Interviewer: A tyrosine on one of the target's helices meets three hydrophobic side chains of the starting nanobody. The target is an archaeal polymerase beta nucleotidyltransferase domain-containing protein.

Its sequence is: MIKKDLMQKIGQIVGSYPEVLAAYVFGSFLEKDDFRDIDVALLLSGNPTSYQAVKLAMHIGSDLDLKLHIGRDFDVRILNNAHPEFQYEVVKTGVAVYSRSDRDRFDWEAEVISTYLDLKEMYDYYDREYLARA

The nanobody, numbered sequentially, starts as: EVQLQESGGGLVQAGGSLRLSCAASGRTFSINAMGWFRQAPGKEREFVAEIPVYGGTTYYADSVKGRFTISRDNAKNTVYLQMNSLKPEDTAVYYCAAFAQGRGAKIYWGQGTQVTVSS

Here is the predicted structure of the unmutated complex.
């Protein structure tokens, strides 16, 4: 199955879940022909607890395995309340395969980028202050 | 594999306080959200509190809001549940949980620690 067709099928399956606002494929699947796993990141609606989010991720991962039969594992992760560095990595290097509302997704991506750059600037400031004292 | 070890349970009078600890081994703590659940005799296991993997909002069951506080110490790979103003209805076995994502997506449970609140 061609990667483009696979990404489209992934988007169709994850998009069938009303909780899913957006989905991305990222990681080695995009970079290599000999990838081991398919990394999928989900943005969920509402304010799910981490317990709720993990249960849904486990279910969606199993559903992808069942429906696609590609001989690779799906590595499904939740973007809600994840580390800002992870969110930024997915936004910058991933490919959106599902979006319920492109406007809402782009707004969320902008917030992710803004948050990450603010945190990085703060860390860079403290690092310079620490090294200046050394 | 992931191992979770609870401690700090015991017998306490109503109105008292206890602090539960959950030590995590392996990579469980640094990459996972952590939580506490409890199970009273004859009842289903219920959510108590959770703390995200990164700084964000902690969540609490309505029955414990304002009385219980979840926290984490990343240096010690430990999550805590500070329980204040304890009531007899808080009597249960308390379980630590780790919410792992990705290929190994799974909820990992500790063995539980008994909390008994006497009136």
């Amino acid at each position: 199955m061609i990667k483009k067709d696979l990404m489209q099928k992934i988007g169709q399956i994850v998009g069938s879940y009303p909780e899913v606002l957006a989905a991305y494929v990222f990681g080695s699947f995009l970079e290599k022909d000999d990838f081991r796993d398919i990394d999928v990141a989900l943005l969920l609606s509402g304010n799910p607890t981490s317990y709720q989010a993990v249960k849904l991720a486990m279910h969606i991962g199993s559903d992808l395995d069942l429906k696609l039969h590609i001989g690779r594992d799906f590595d499904v992760r939740i973007l809600n309340n994840a580390h800002p560095e992870f969110q930024y990595e997915v936004v910058k290097t991933g490919v959106a395969v599902y979006s319920r509302s492109d406007r809402d997704r782009f707004d969320w991506e902008a917030e992710v980028i803004s948050t990450y750059l603010d945190l990085k600037e703060m860390y860079d400031y403290y690092d310079r202050e620490y090294l200046a004292r050394a | 594999e992931v191992q979770l070890q609870e401690s700090g349970g015991g017998l306490v009078q109503a109105g008292g306080s206890l602090r539960l600890s959950c030590a995590a081994s392996g990579r469980t703590f640094s990459i996972n959200a952590m939580g506490w659940f409890r199970q009273a005799p004859g009842k289903e296991r219920e959510f108590v509190a959770e703390i995200p993997v990164y700084g964000g909002t902690t969540y609490y069951a309505d029955s414990v809001k304002g009385r219980f506080t979840i926290s984490r110490d990343n240096a010690k790979n430990t999550v805590y549940l500070q329980m204040n103003s304890l009531k007899p209805e808080d009597t249960a076995v308390y379980y630590c949980a780790a919410f792992a994502q990705g290929r190994g997506a799974k909820i990992y449970w500790g063995q539980g620690t008994q909390v008994t609140v006497s009136s």

How do they meet?

Designer: That tyrosine, Y51, touches the binder's F37, F99 and I107. The binder's CDR2 loop reaches target residues 49 to 51 and 82 to 84, while CDR3 follows the strand from D75 to I78. All structures and outcomes are computed rather than measured, with effects drawn from comparing modelled interfaces.

Interviewer: The binder's Y54, in CDR2, touches target H83 and P84. In CDR3, R103 forms a salt bridge with target D37 and lies near R36 and D75, while K106 grazes V54 and M58. Would you expect Y54L, R103S and K106R together to destabilise the complex?

Designer: No, predicted stability stays about level. L54 loses steady contact, S103 only brushes D75, and R106 remains marginal. New backbone hydrogen bonds to target V76 and R77 may compensate. The start remains the working design.

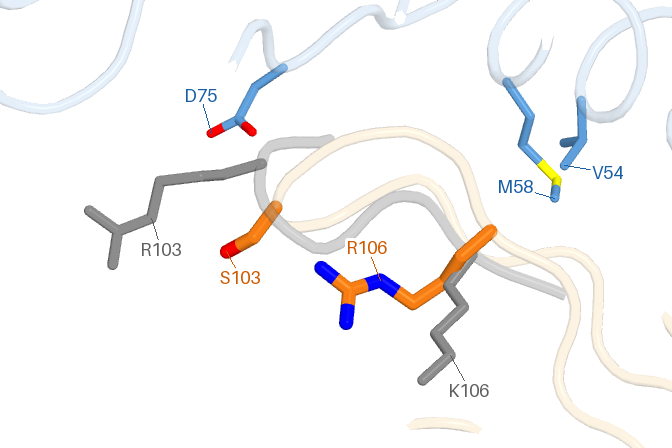
R103S and K106R near target V54, M58 and D75, with old side chains gray, new ones orange and target residues blue. Throughout, dashed lines are the polar contacts of just the one model drawn; the text follows the consensus of the predictions, so the two can differ.

Interviewer: E50, in CDR2, hydrogen-bonds to target S50 and the backbone of S50 and Y51. Is E50H neutral for binding?

Designer: No, it's predicted to be detrimental. The binder adopts another pose, with H50 against target S114, L117 and D118. The carboxylate probably anchors the original pose by accepting hydrogen bonds at the helix's start.

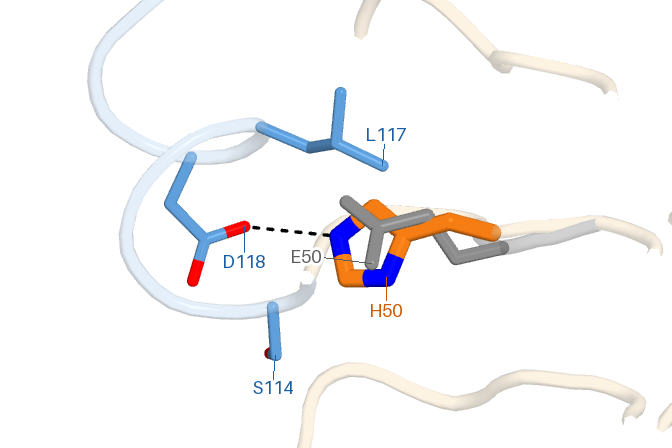
E50H with target S114, L117 and D118.

Interviewer: A33, in CDR1, skims target S50, and F99, in CDR3, rests on S50, Y51 and V54. Will the target be bound less tightly after A33Y, Y54M and F99Y?

Designer: Yes, far less tightly in the prediction, which finds no reliable pose. Crowding near S50 is plausible, but no single mutation can be blamed.

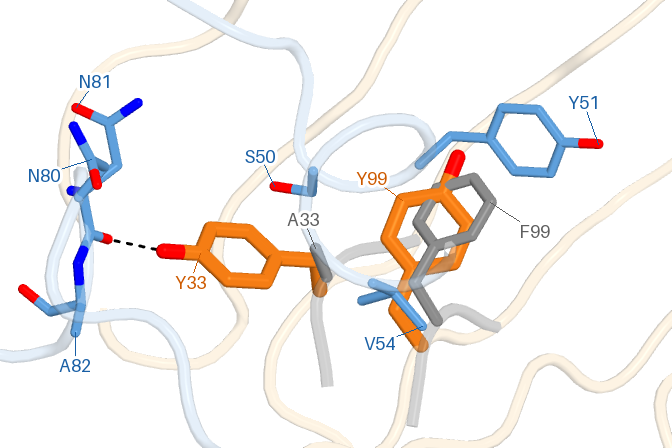
F99Y and A33Y near target S50, Y51 and V54.

Interviewer: A105, in CDR3, touches target M58. Rate A105V for binding.

Designer: Neutral, most likely. Valine reaches target V54 and A57 too, so this hydrophobic patch seems to have some room, but the mutation isn't kept.

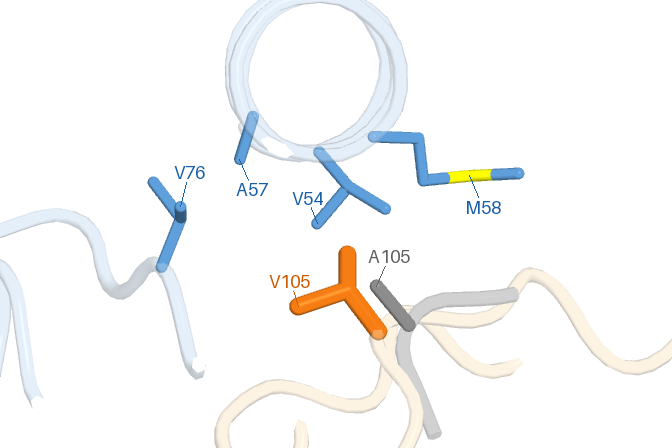
A105V beside target V54, A57 and M58.

Interviewer: Y54F removes the hydroxyl from the ring against target H83 and P84. Does it enhance affinity, reduce it, or neither?

Designer: Neither, by prediction. The ring keeps P84 and loses H83, while the binder's I107 gains target M58. The hydroxyl appears dispensable in this pose.

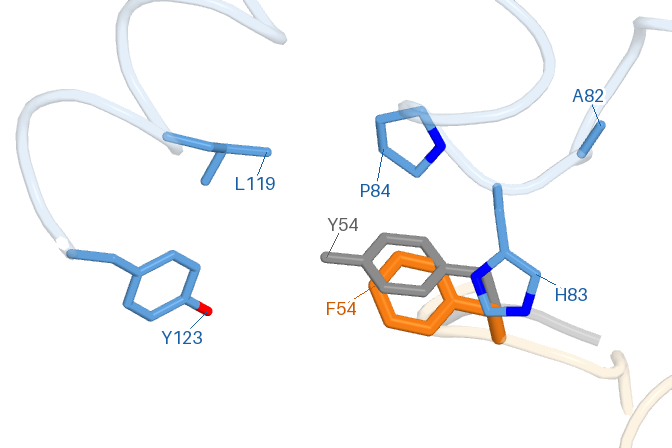
Y54F near target A82, H83 and P84.

Interviewer: Could A105F, putting a ring where alanine meets target M58, boost binding?

Designer: No, predicted binding falls sharply, and the binder has no convincing placement. A space that accepts valine is probably too tight for a rigid ring.

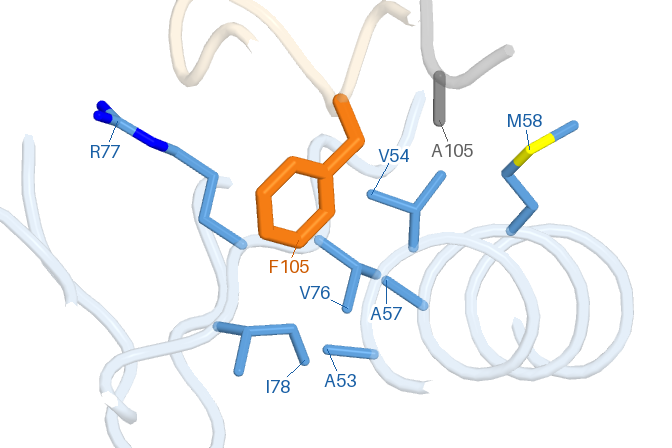
A105F with target V54, A57, M58 and V76.

Interviewer: Would A33E and F99H, replacing the alanine and phenylalanine beside target S50, destabilise the complex?

Designer: Yes, severely, the modelling suggests, leaving no dependable pose. Burying a charge or making the ring more polar could each be costly.

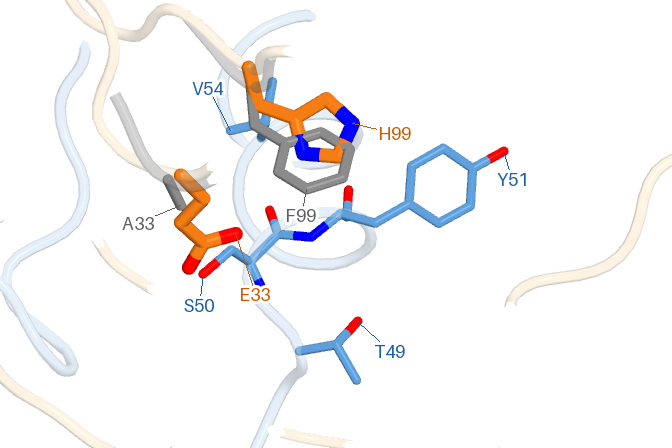
F99H and A33E on the earlier pose, near target S50, Y51 and V54.

Interviewer: Y54L, F99N and R103I alter the contacts with target P84, Y51 and D37 respectively. Is that combination neutral?

Designer: No, it's predicted to be very detrimental, with no trustworthy pose. Y54L was tolerated in an earlier mutant, so I suspect the small, polar N99, though I103 could contribute.

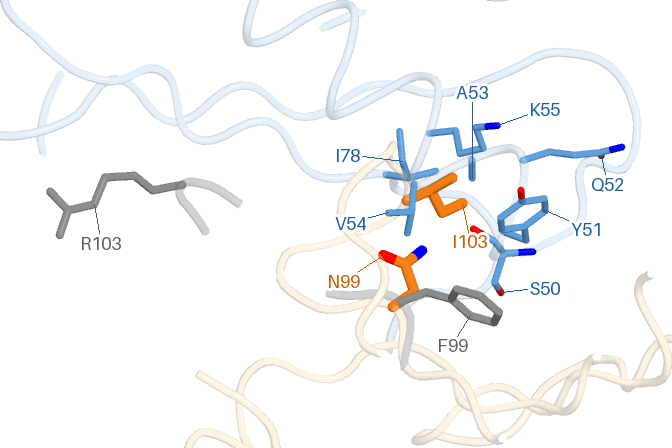
R103I and F99N on the earlier pose, with target S50, Y51 and V54.

Interviewer: S30, in CDR1, just brushes target H83. Will S30I loosen binding?

Designer: No, it's expected to be about equally tight. Isoleucine makes no lasting contact, so the position seems peripheral. The working design is still the start.

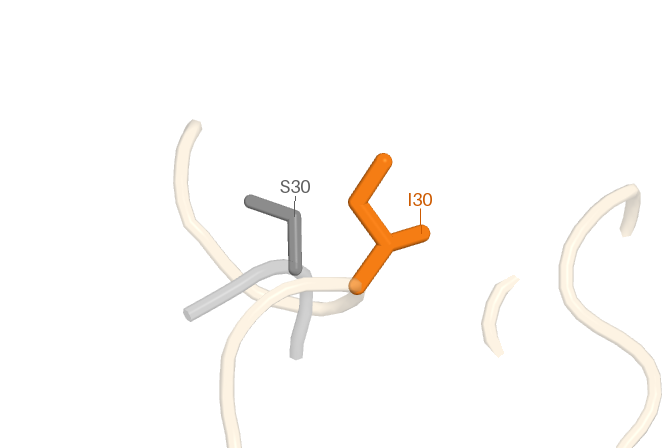
S30I, with no target residue close enough to draw.

Interviewer: R103D reverses the charge that pairs with target D37 and sits near R36 and D75. How do you rate it?

Designer: Beneficial, most likely, and it becomes the working design. Repulsion from R36 goes, but so does the salt bridge, and D103 lies near the like-charged D37 and D75. The binder's I107 gains target M58, but it does so in neutral mutants too. The contacts don't explain this gain.

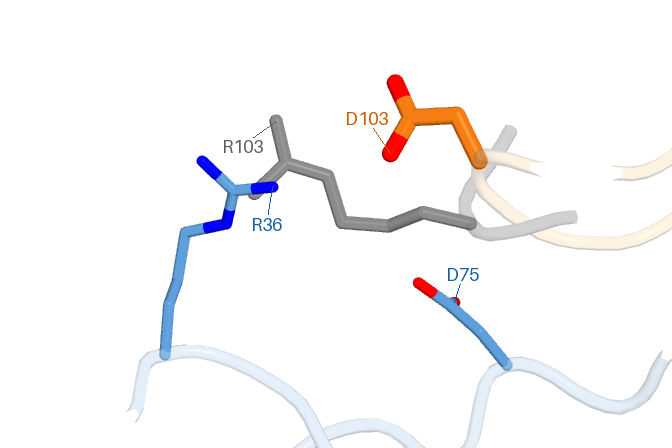
R103D with target R36 and D75.

Interviewer: Y59, in CDR2, leans on target T49, F99 covers S50, Y51 and V54, and G102, in CDR3, grazes D75 and R77. How would you categorise Y59K, F99W and G102K together?

Designer: Affinity-reducing, in the prediction. K59 hydrogen-bonds to target N47 and P48, W99 keeps the same partners, and K102 makes a backbone hydrogen bond with R77. However, the binder's Q101 loses target V54, and G104 loses its bond to D75. Added bulk may displace CDR3.

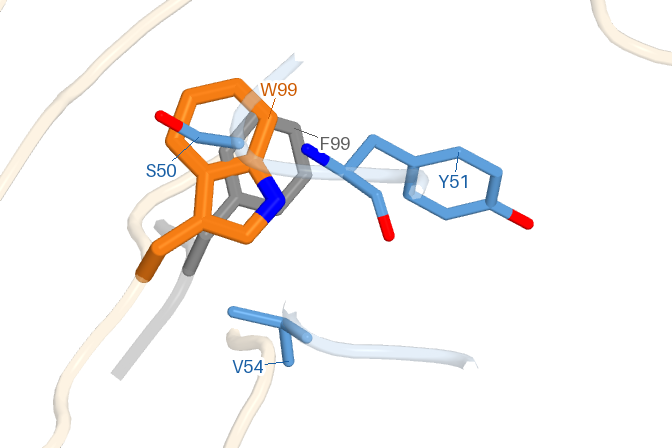
F99W against target S50, Y51 and V54.

Interviewer: Take Y54F, G102F and G104S, changing the ring on target P84 and both glycines near D75. Could they boost binding?

Designer: No, binding likely stays level. F102 finds target N81 and A82, and S104 hydrogen-bonds to D75, but F54 loses steady contact and F99 leaves target V54. Gains and losses may cancel, and none of these is kept.

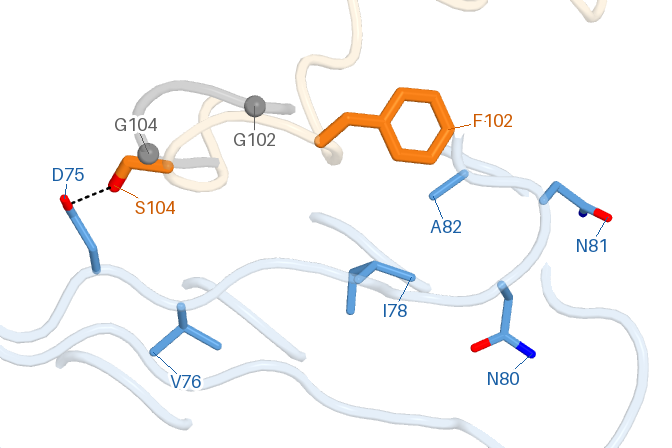
G102F and G104S near target D75, N81 and A82.

Interviewer: G55, in CDR2, has no stable partner, Y59 touches target T49, and Q101, in CDR3, contacts V54, R77 and I78. Would G55N, Y59M and Q101D destabilise the complex?

Designer: No, it's predicted to be greatly stabilised, and all three join the working design. The pose shifts. D101 forms a salt bridge with target R77, N55 touches N81 and hydrogen-bonds to the A82 backbone, and M59 spreads across N47, P48 and T49. Charge pairing and wider loop coverage may both help, but the credit can't be divided.

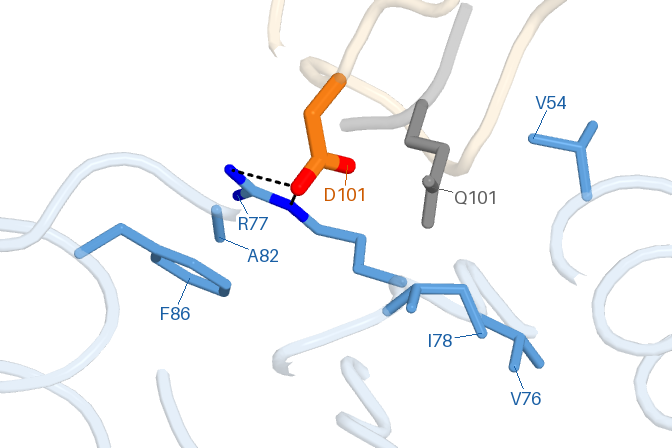
Q101D with target V76, R77 and I78.

Interviewer: Y54 now touches target A82, H83 and P84, and I107, in CDR3, touches Y51 and V54. Are Y54F and I107Q together neutral?

Designer: No, the predicted loss is large. F54 drops P84, while Q107 keeps its neighbours but brings a polar amide to a hydrophobic patch. I suspect I107Q, although Y54F was neutral alone only in the earlier pose.

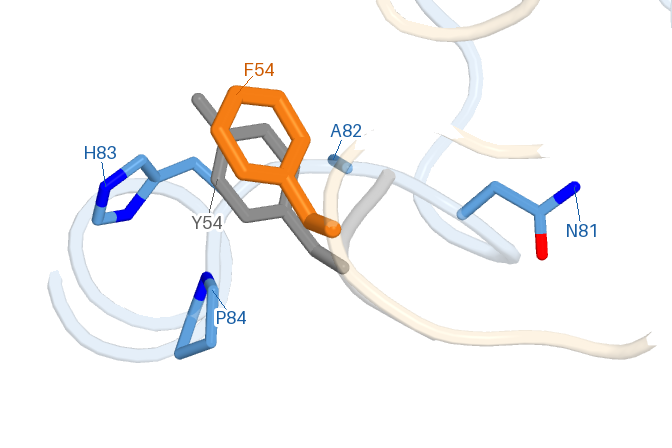
Y54F beside target A82, H83 and P84.

Interviewer: F99 and I107 both meet target Y51, and G102 skims R77. Will F99Q, G102Y and I107A weaken binding?

Designer: Yes, greatly, by prediction, and no credible pose emerges. Stripping two hydrophobic partners from Y51 is a likely cause, though the added tyrosine could also interfere.

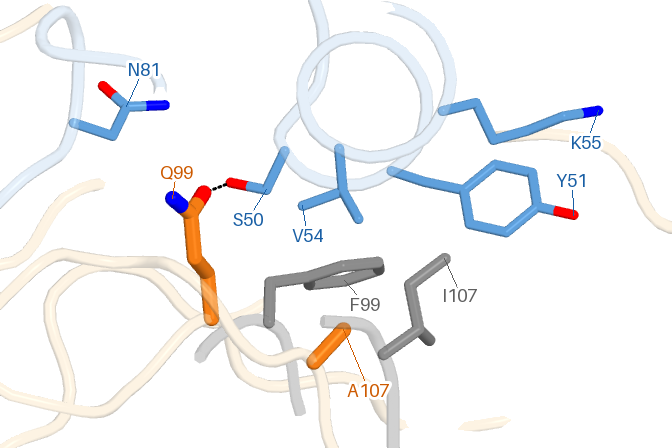
F99Q and I107A near target S50, Y51 and V54.

Interviewer: Rate F99M alone, replacing the ring on target S50 and Y51.

Designer: Harmful, most likely. Methionine keeps both contacts and adds target V54, yet the mutant falls behind. A flat, rigid ring probably fits here better than a flexible chain.

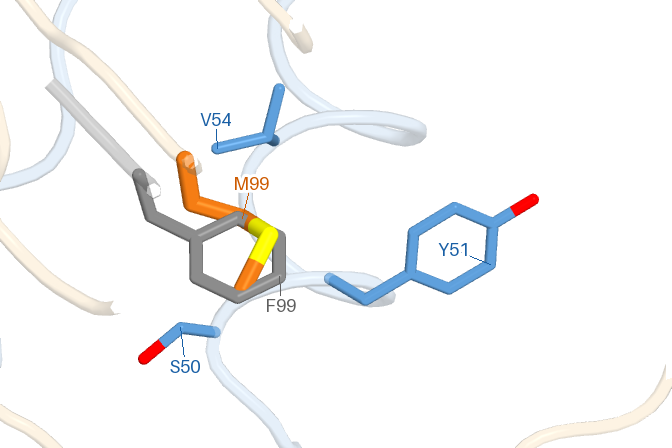
F99M against target S50, Y51 and V54.

Interviewer: Y54 lies along target A82 to P84, while A105 touches target V54 and shares a backbone hydrogen bond with V76. Categorise Y54W with A105L.

Designer: Affinity-enhancing, as modelled, so both are kept. W54 retains all three partners, and L105 contacts target V54 and R77. The binder's N32 and P52 also gain target A82 and N81. Larger hydrophobic surfaces may fill the shifted interface better, but neither mutation is isolated.

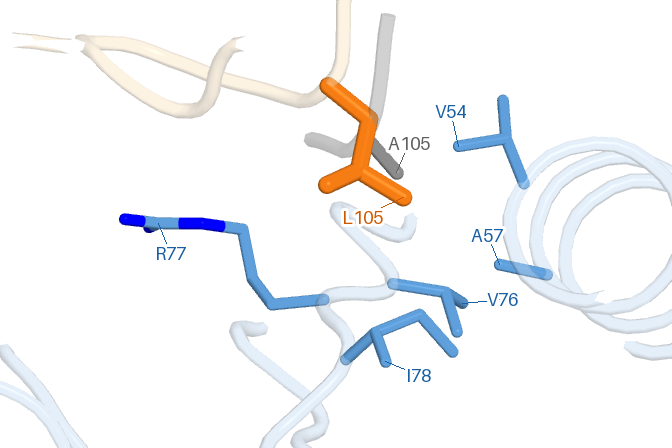
A105L near target V54, V76 and R77.

Interviewer: Which design comes out best?

Designer: That one, carrying Y54W, G55N, Y59M, Q101D, R103D and A105L. Its interface is confidently modelled, and it's predicted to bind far better than the start.

Its sequence is: EVQLQESGGGLVQAGGSLRLSCAASGRTFSINAMGWFRQAPGKEREFVAEIPVWNGTTMYADSVKGRFTISRDNAKNTVYLQMNSLKPEDTAVYYCAAFADGDGLKIYWGQGTQVTVSS

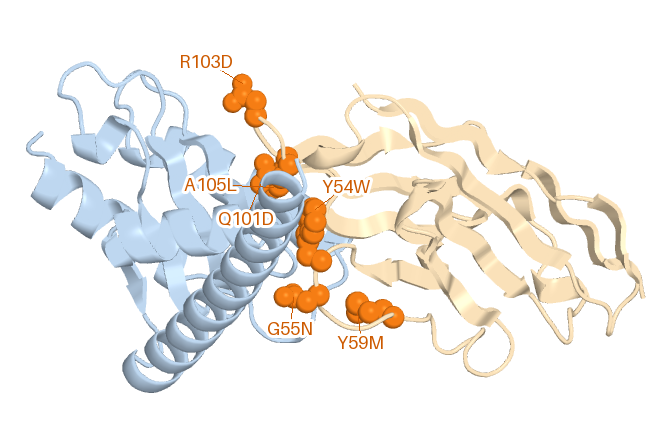
The final complex, with the target pale blue, the binder pale orange and the changed side chains as orange spheres.

Interviewer: What does this target want from a binder?

Designer: The predictions favor a hydrophobic cluster around target Y51, built from the binder's F37, F99, I107 and W109, with E50 hydrogen-bonding to target S50. Every mutant replacing F99 fares worse, as do both replacing I107, though only F99M stands alone.

Around that core, they favor a combination: aspartate at 101 for target R77, methionine at 59 over N47 to T49, asparagine at 55, tryptophan at 54 along A82 to P84, and leucine at 105 against target V54. Aspartate at 103 is favored for unclear reasons.

They argue against histidine at 50, phenylalanine at 105 and, less certainly, large side chains at 33 or polar ones around target Y51. Extra contacts alone don't ensure a better prediction.